The target was an Hpt domain-containing protein from an unclassified Paenibacillus.

Target sequence: MWGNKTELYHRILRLFVQNHAETAVKIREALQADDIKKAILLVHTLKGIASNIGAIDISSSAYVLQVAMDETILDSQSNYEQLESKLTEVNRKLEGVLAAIDNYMR

Starting binder sequence: NNSSSSSKDFMETFAMDNKIMLQLLQEIIEESKDNPEKREEEIEDVFEFFRPPLVDLADYYGETEEEAKELAKKLIELLQ

Backbone model:
Amino acid sequence: MWGNKTELYHRILRLFVQNHAETAVKIREALQADDIKKAILLVHTLKGIASNIGAIDISSSAYVLQVAMDETILDSQSNYEQLESKLTEVNRKLEGVLAAIDNYMR
Amino acid sequence: NNSSSSSKDFMETFAMDNKIMLQLLQEIIEESKDNPEKREEEIEDVFEFFRPPLVDLADYYGETEEEAKELAKKLIELLQ
Repeated sequence: MWGNKTELYHRILRLFVQNHAETAVKIREALQADDIKKAILLVHTLKGIASNIGAIDISSSAYVLQVAMDETILDSQSNYEQLESKLTEVNRKLEGVLAAIDNYMR
Repeated sequence: NNSSSSSKDFMETFAMDNKIMLQLLQEIIEESKDNPEKREEEIEDVFEFFRPPLVDLADYYGETEEEAKELAKKLIELLQ
């Protein structure tokens, strides 16, 4: 029984890697295709799961990107340069966590 | 507030935001068909780990946490 909580956590981390290793790429592709609704959904999903696993830096940077996307829609301005900068920060944090998980799971 | 379309939109967003929780529950249910005691223990551990989204689900529907757990399990069946 003591080992099943550790096993559960490992399963959660494996699913996180499986589902989100390419999430920043998918967000960028959605933005490049002007599919803002898909991009917002992907960011919202990443924010939620990152918060749940305790990856606060990812969750915070995803929230910043989410707010910027919402403002872009409301203002009808195509300031994707600002979005790309915030997405790059999200990706940097995500790559760091994915590398940490890989090292931990060895 | 009287639109079933609003409730459907909430549930779709909830499922996307909590995809990992739902995938994990689905895997546990499939993997533990032969061992219901282990299945229920693992499911409770998942719900404890993901308690904040369960509270959100319960609050949205005016349900208890136990009722929200049952709703989450039913959502997995519907996603099959």

All structures and outcomes here are computed predictions, and none has been tested by experiment.

Trial 1 made E27K+F50Y in the starting binder, which served as the parent until bettered. E27 had formed a salt bridge with target R11 and touched L15, while F50 lay against target I12, I49 and N52. Predicted affinity after these swaps was greatly reduced, and the parent stayed. No reliable pose emerged. Lysine may have been repelled by the arginine, and tyrosine's hydroxyl may have suited the largely nonpolar patch poorly.

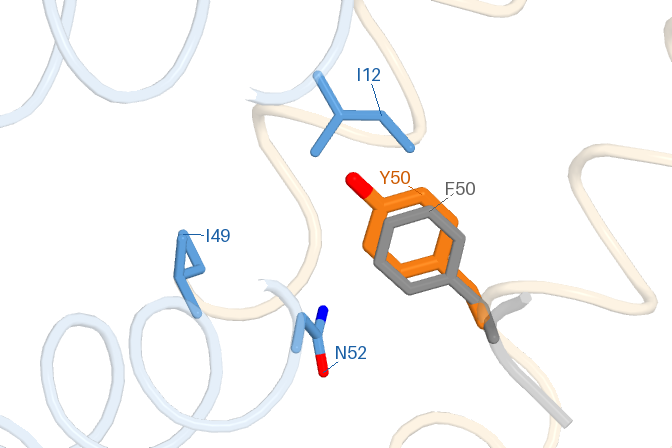
F50Y beside target I12, I49 and N52, with the old side chain gray, the new one orange and target residues blue. These views use one predicted model apiece and draw its polar contacts as dashes; only those that persist from model to model count as bonds in the text.

Trial 2 made T13I+S32N in the first helix, where neither old residue had a steady contact with the target. With these swaps made, modelled affinity climbed, and the variant became the parent. I13 grazed target L41, while N32 found no lasting partner. A little extra hydrophobic contact may have helped, though the swaps were not tested apart.

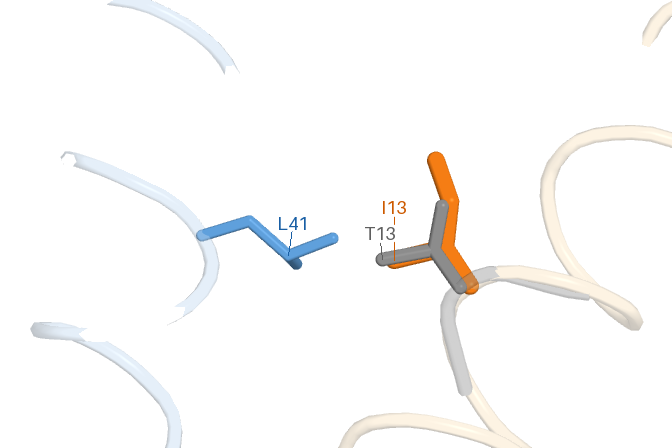
T13I near target L41, with the old binder laid onto the new pose.

Trial 3 made N18F+L24A. N18 had no regular partner, whereas L24 nestled among target L8, R11, I12 and L15. The binder was predicted to bind much less tightly, and both swaps were dropped. F18 made no steady contact, and A24 reached only target R11. Binder M16 also lost target L41, D17 lost its hydrogen bonds to target H44 and T45, and binder E42 came near the like-charged target E7. The helix may have shifted, but which swap was responsible was unclear.

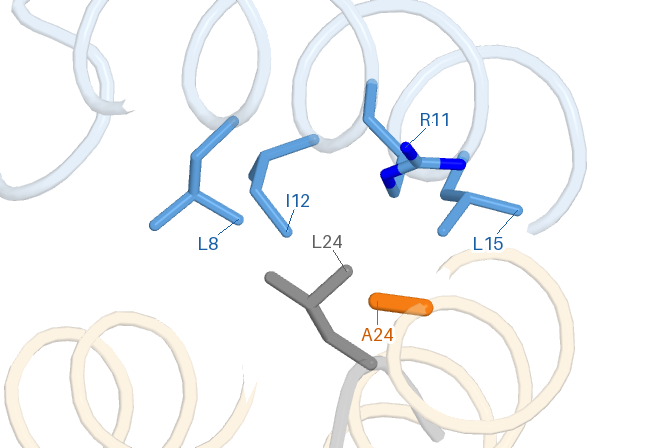
L24A among target L8, R11, I12 and L15.

Trial 4 made M16Y+Q23L+E27L. M16 had rested on target L41, Q23 had hydrogen-bonded to target N19, and E27 in this parent bridged to both target R11 and R14. Computed affinity fell sharply, so the parent was kept. The model could not place the variant with confidence. Leucine can form neither a side-chain hydrogen bond nor a salt bridge, which plausibly left those polar target residues without partners.

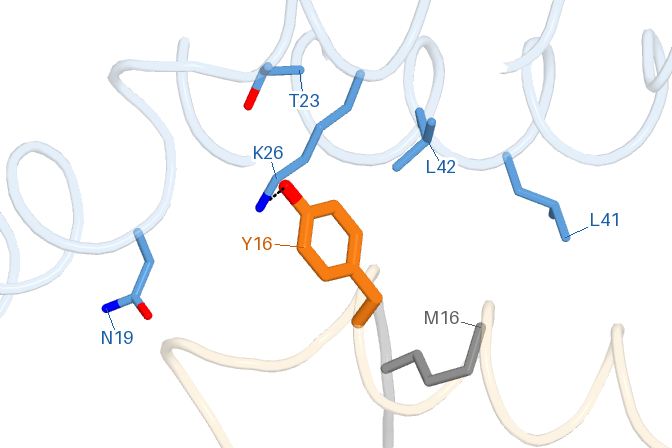
M16Y with target residues including N19, L41 and L42.

Trial 5 made N1H+D17L. N1 had no stable contact, and D17 had hydrogen-bonded to target H44 and T45. Here the expected affinity slipped, and the variant was set aside. H1 stayed free, L17 leaned on target L41 and T45, and binder K19 gained a hydrogen bond to target N19. Nonpolar packing apparently did not repay the loss of the aspartate's hydrogen bonds.

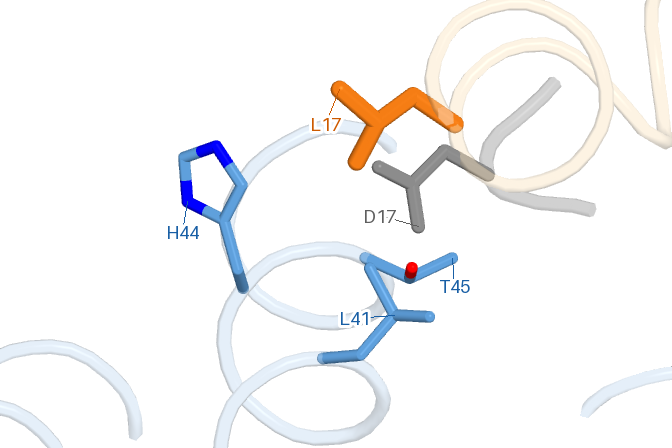
D17L beside target L41, H44 and T45.

Trial 6 made I13V+D17E+E27I. I13 had brushed target L41, D17 had bonded to target H44 and T45, and E27 had paired with target R11 and R14. With these swaps, the binder appeared in the model to bind less tightly, and the parent stood. V13 still brushed L41, and E17 touched L41 and kept only the bond to H44. I27 just reached target R11 and L15. Binder F49 added a backbone hydrogen bond to target N52, and binder P53 settled against that residue, but the missing salt bridges probably mattered more.

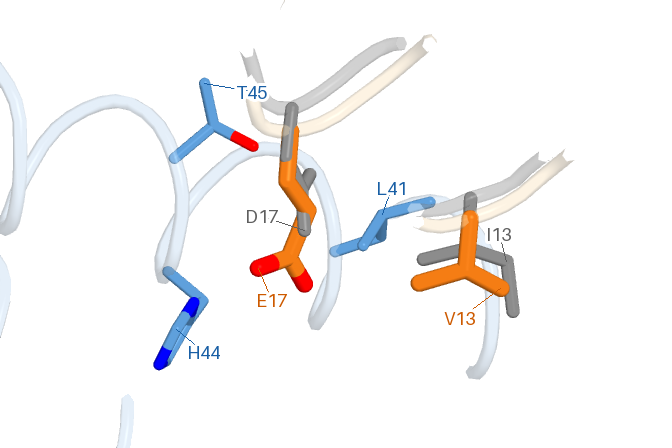
D17E and I13V near target L41, H44 and T45.

Trial 7 made I13A+E27H+E41R. The old I13 lightly touched target L41, E27 bridged to target R11 and R14, and E41 skimmed target M1 and N4. Predicted affinity was reduced, and nothing was carried forward. A13 and R41 had no steady contacts, and H27 only grazed R11. A mostly neutral histidine was probably a poor substitute for an acid facing arginines.

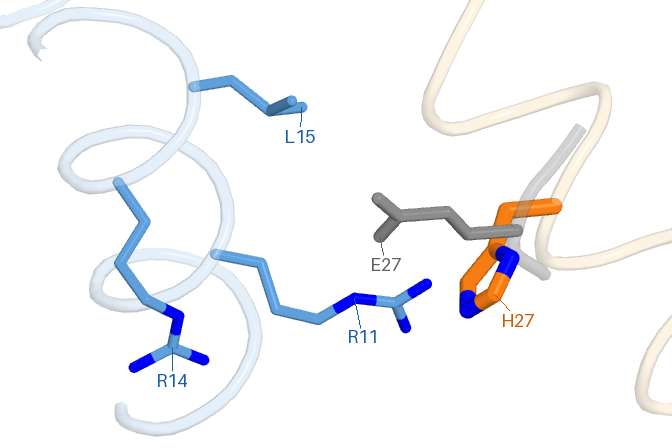
E27H facing target R11, R14 and L15.

Trial 8 made D17N+E27P+F49L. D17 had bonded to target H44 and T45, E27 had bridged to target R11 and R14, and F49, in the second helix, had packed against target Y9, I12 and N52. Modelled affinity dropped steeply, leaving the parent in place. No dependable complex was found. Proline could have both removed the salt bridges and bent the first helix, although the other swaps may have contributed.

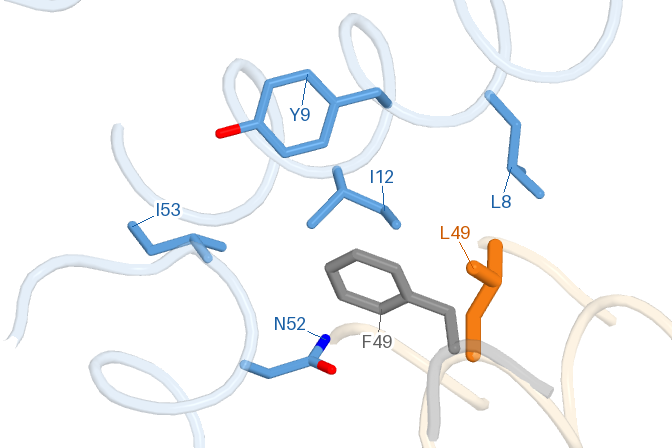
F49L with target residues including Y9, I12 and N52.

Trial 9 made L24Y+E41Q. L24 had sat among target L8, R11, I12 and L15, and E41 had only faint contact with target M1 and N4. The variant was expected to bind far less tightly and was discarded. Its pose was uncertain. Tyrosine's rigid ring may have been too bulky for the space between binder and target helices.

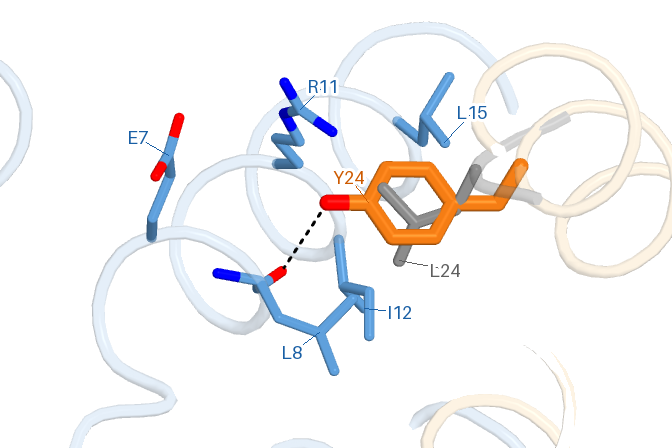
L24Y among target L8, R11, I12 and L15.

Trial 10 made I13M+E31H. I13 had grazed target L41, and E31 had formed a salt bridge with target R11. Computed affinity went down, so the parent remained. M13 lay against target H44. The start of the target chain also joined the interface: its M1 met binder H31, E27 and E42, and its W2 met binder I28. Contacts with a probably flexible chain end may have been worth less than the lost salt bridge.

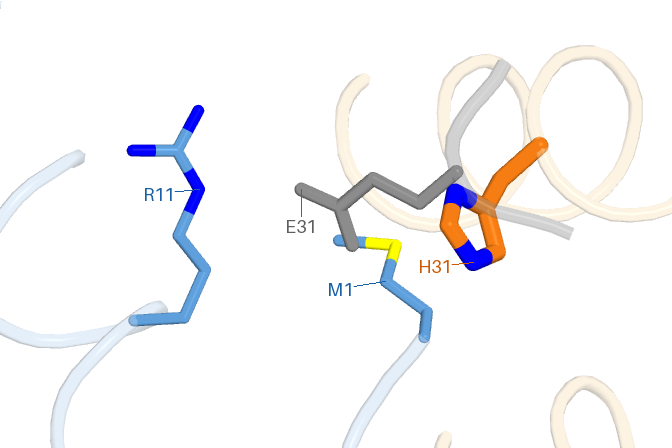
E31H near target M1 and R11.

Trial 11 made K19Y+L24I. K19 had just reached target N19, and L24 had lain against target L8, R11, I12 and L15. With the pair in place, predicted affinity slid a long way, and the parent was retained. There was no trustworthy pose to inspect. Isoleucine branches close to the backbone and may have fitted this site badly, but the tyrosine could not be ruled out.

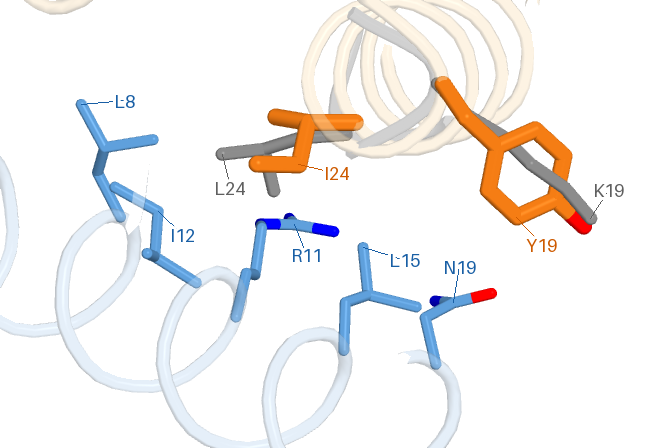
L24I and K19Y with target L8, R11, I12, L15 and N19.

Trial 12 made V46L+F49G in the second helix. V46 had brushed target L8, and F49 had covered target Y9, I12 and N52. The binder appeared to bind much less tightly in the prediction, and neither swap was kept. It had no well-defined placement. Glycine removed the whole side chain from that patch and may also have loosened the helix.

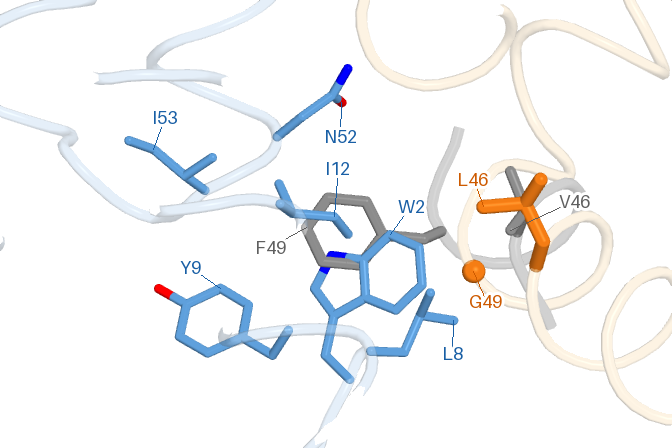
F49G and V46L with target residues including L8, Y9, I12 and N52.

Trial 13 made I20W+L24I+V46E. I20 had fitted against target L15, F16, N19 and I49, L24 against target L8, R11, I12 and L15, and V46 lightly against L8. Expected affinity was heavily reduced, and the parent carried on. No convincing pose resulted. Tryptophan may have overfilled the site of I20, while glutamate put a charge where a nonpolar group had been.

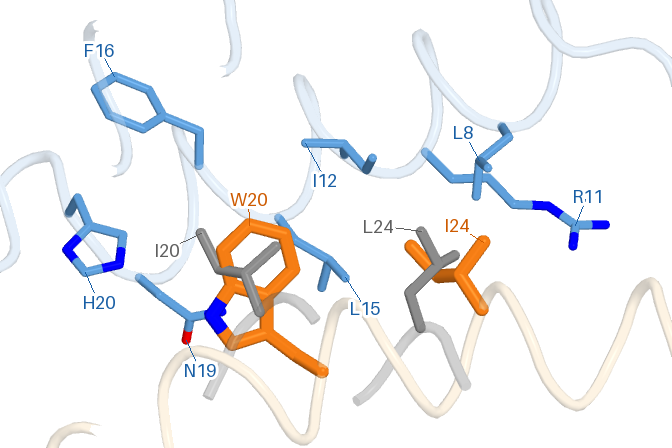
I20W and L24I with target residues including I12, L15, F16 and N19.

Trial 14 made E27R+F49S. E27 had paired with target R11 and R14, and F49 had rested on target Y9, I12 and N52. Once both were made, modelled affinity plunged, and the variant was abandoned. The model settled on no reliable arrangement. Arginine would have faced like charges, and a small polar serine could hardly have replaced the ring's packing.

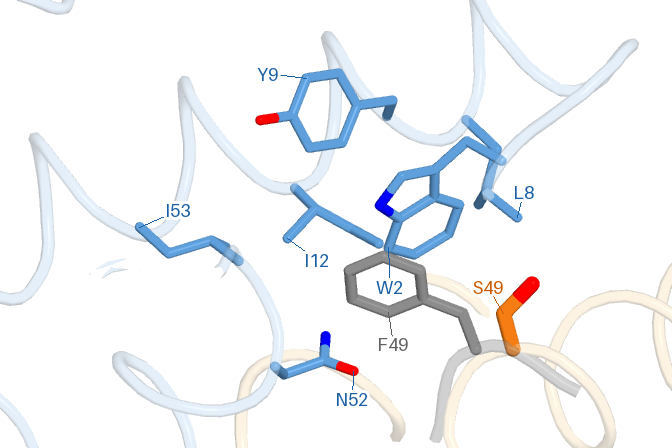
F49S with target residues including Y9, I12 and N52.

Trial 15 made E27D+E31Q+V46G. Both glutamates had bridged to target R11, E27 also to R14, and V46 had skimmed target L8. The binder was computed to bind far less tightly, so the parent was unchanged. Its position on the target was unresolved. Aspartate kept the charge but perhaps lacked the reach, glutamine was neutral, and glycine may have weakened the second helix.

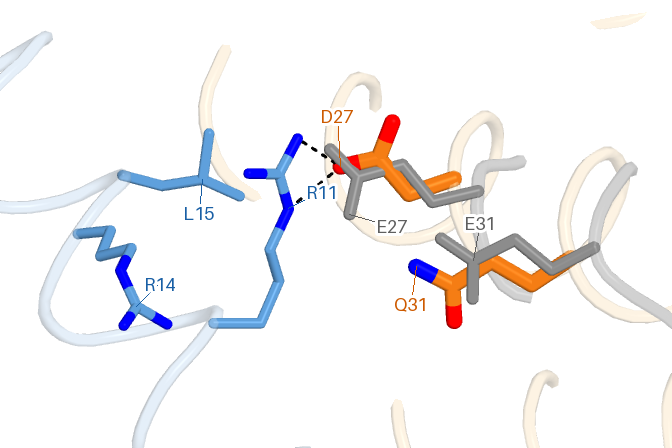
E27D and E31Q facing target R11, R14 and L15.

Trial 16 made M16F+L24M+F49M. M16 had touched target L41, L24 had contacted target L8, R11, I12 and L15, and F49 had met target Y9, I12 and N52. Predicted affinity improved, and this became the parent. F16 spread across target L41 and L42, M24 kept the leucine's partners, and M49 lay on L8 instead of the old patch. Binder E41 gained a hydrogen bond to target N4, while binder E42 neared the like-charged target E7. Broader hydrophobic cover from F16 was a plausible, unproven source of the gain.

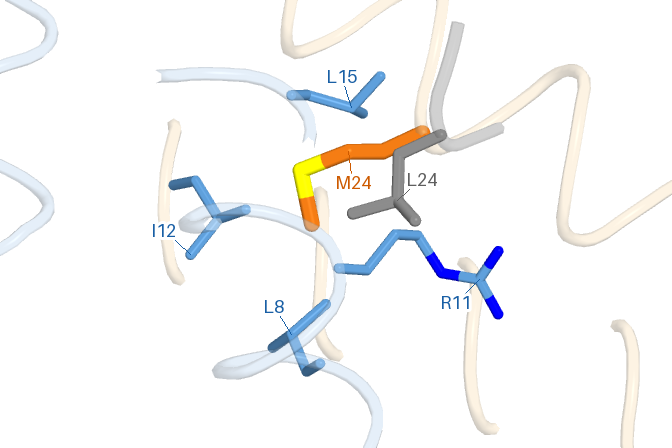
L24M among target L8, R11, I12 and L15.

Trial 17 made M24A+M49F. M24 had lain among target L8, R11, I12 and L15, and M49 against L8. With these swaps made, modelled affinity climbed, and both were kept. A24 only grazed R11 and L15, but the restored F49 regained target Y9, I12 and N52, and binder V46 packed against L8. The ring's return may have outweighed any packing lost at position 24. This variant differed from that of trial 3 only in having F16 and N18, so the earlier loss could not be put down to alanine alone.

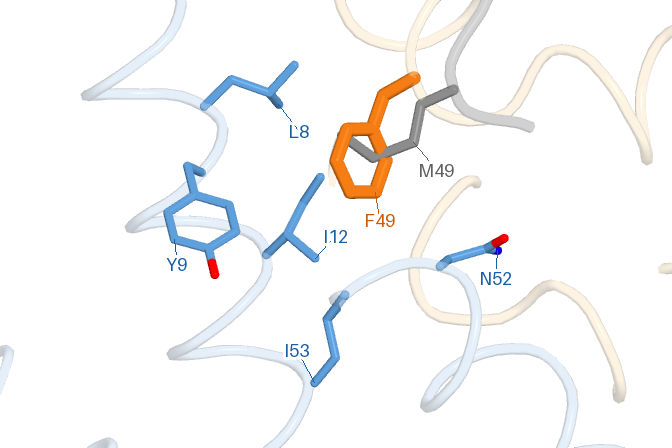
M49F with target residues including L8, Y9, I12 and N52.

The trial 17 variant was the best overall. It carried T13I+M16F+L24A+S32N relative to the start, had a confidently modelled interface, and was predicted to bind far more tightly.

Final binder sequence: NNSSSSSKDFMEIFAFDNKIMLQALQEIIEENKDNPEKREEEIEDVFEFFRPPLVDLADYYGETEEEAKELAKKLIELLQ

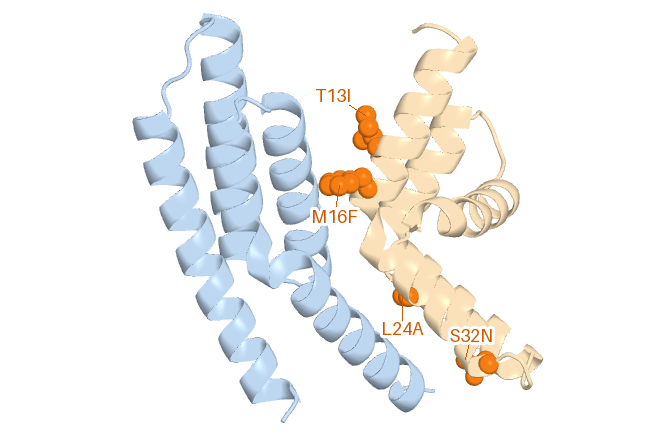
The final complex, with the target pale blue, the binder pale orange and side chains that differ from the start as orange spheres.

The predictions favored hydrophobic packing along the target's helices, with polar partners alongside. Binder F16 covered target L41, L42 and T45, and binder I20 fitted against target L15, F16, N19 and I49. Binder F49 and F50 shared the patch around target I12 and N52, with binder V46 on target L8. Glutamates at binder positions 27 and 31 suited target R11, the former also reaching R14. Binder D17 supplied hydrogen bonds to target H44 and T45, and binder Q23 to target N19. Position 24 accepted leucine, methionine or alanine in a suitable setting.

Since every trial combined swaps, the cautions are inferences. The predictions argued against replacing binder E27, especially with a positive residue, and against giving up the acids at binder positions 17 and 31. They also disfavored tryptophan at 20, tyrosine or isoleucine at 24, a tiny side chain at 49, and proline or glycine within the contacting helices.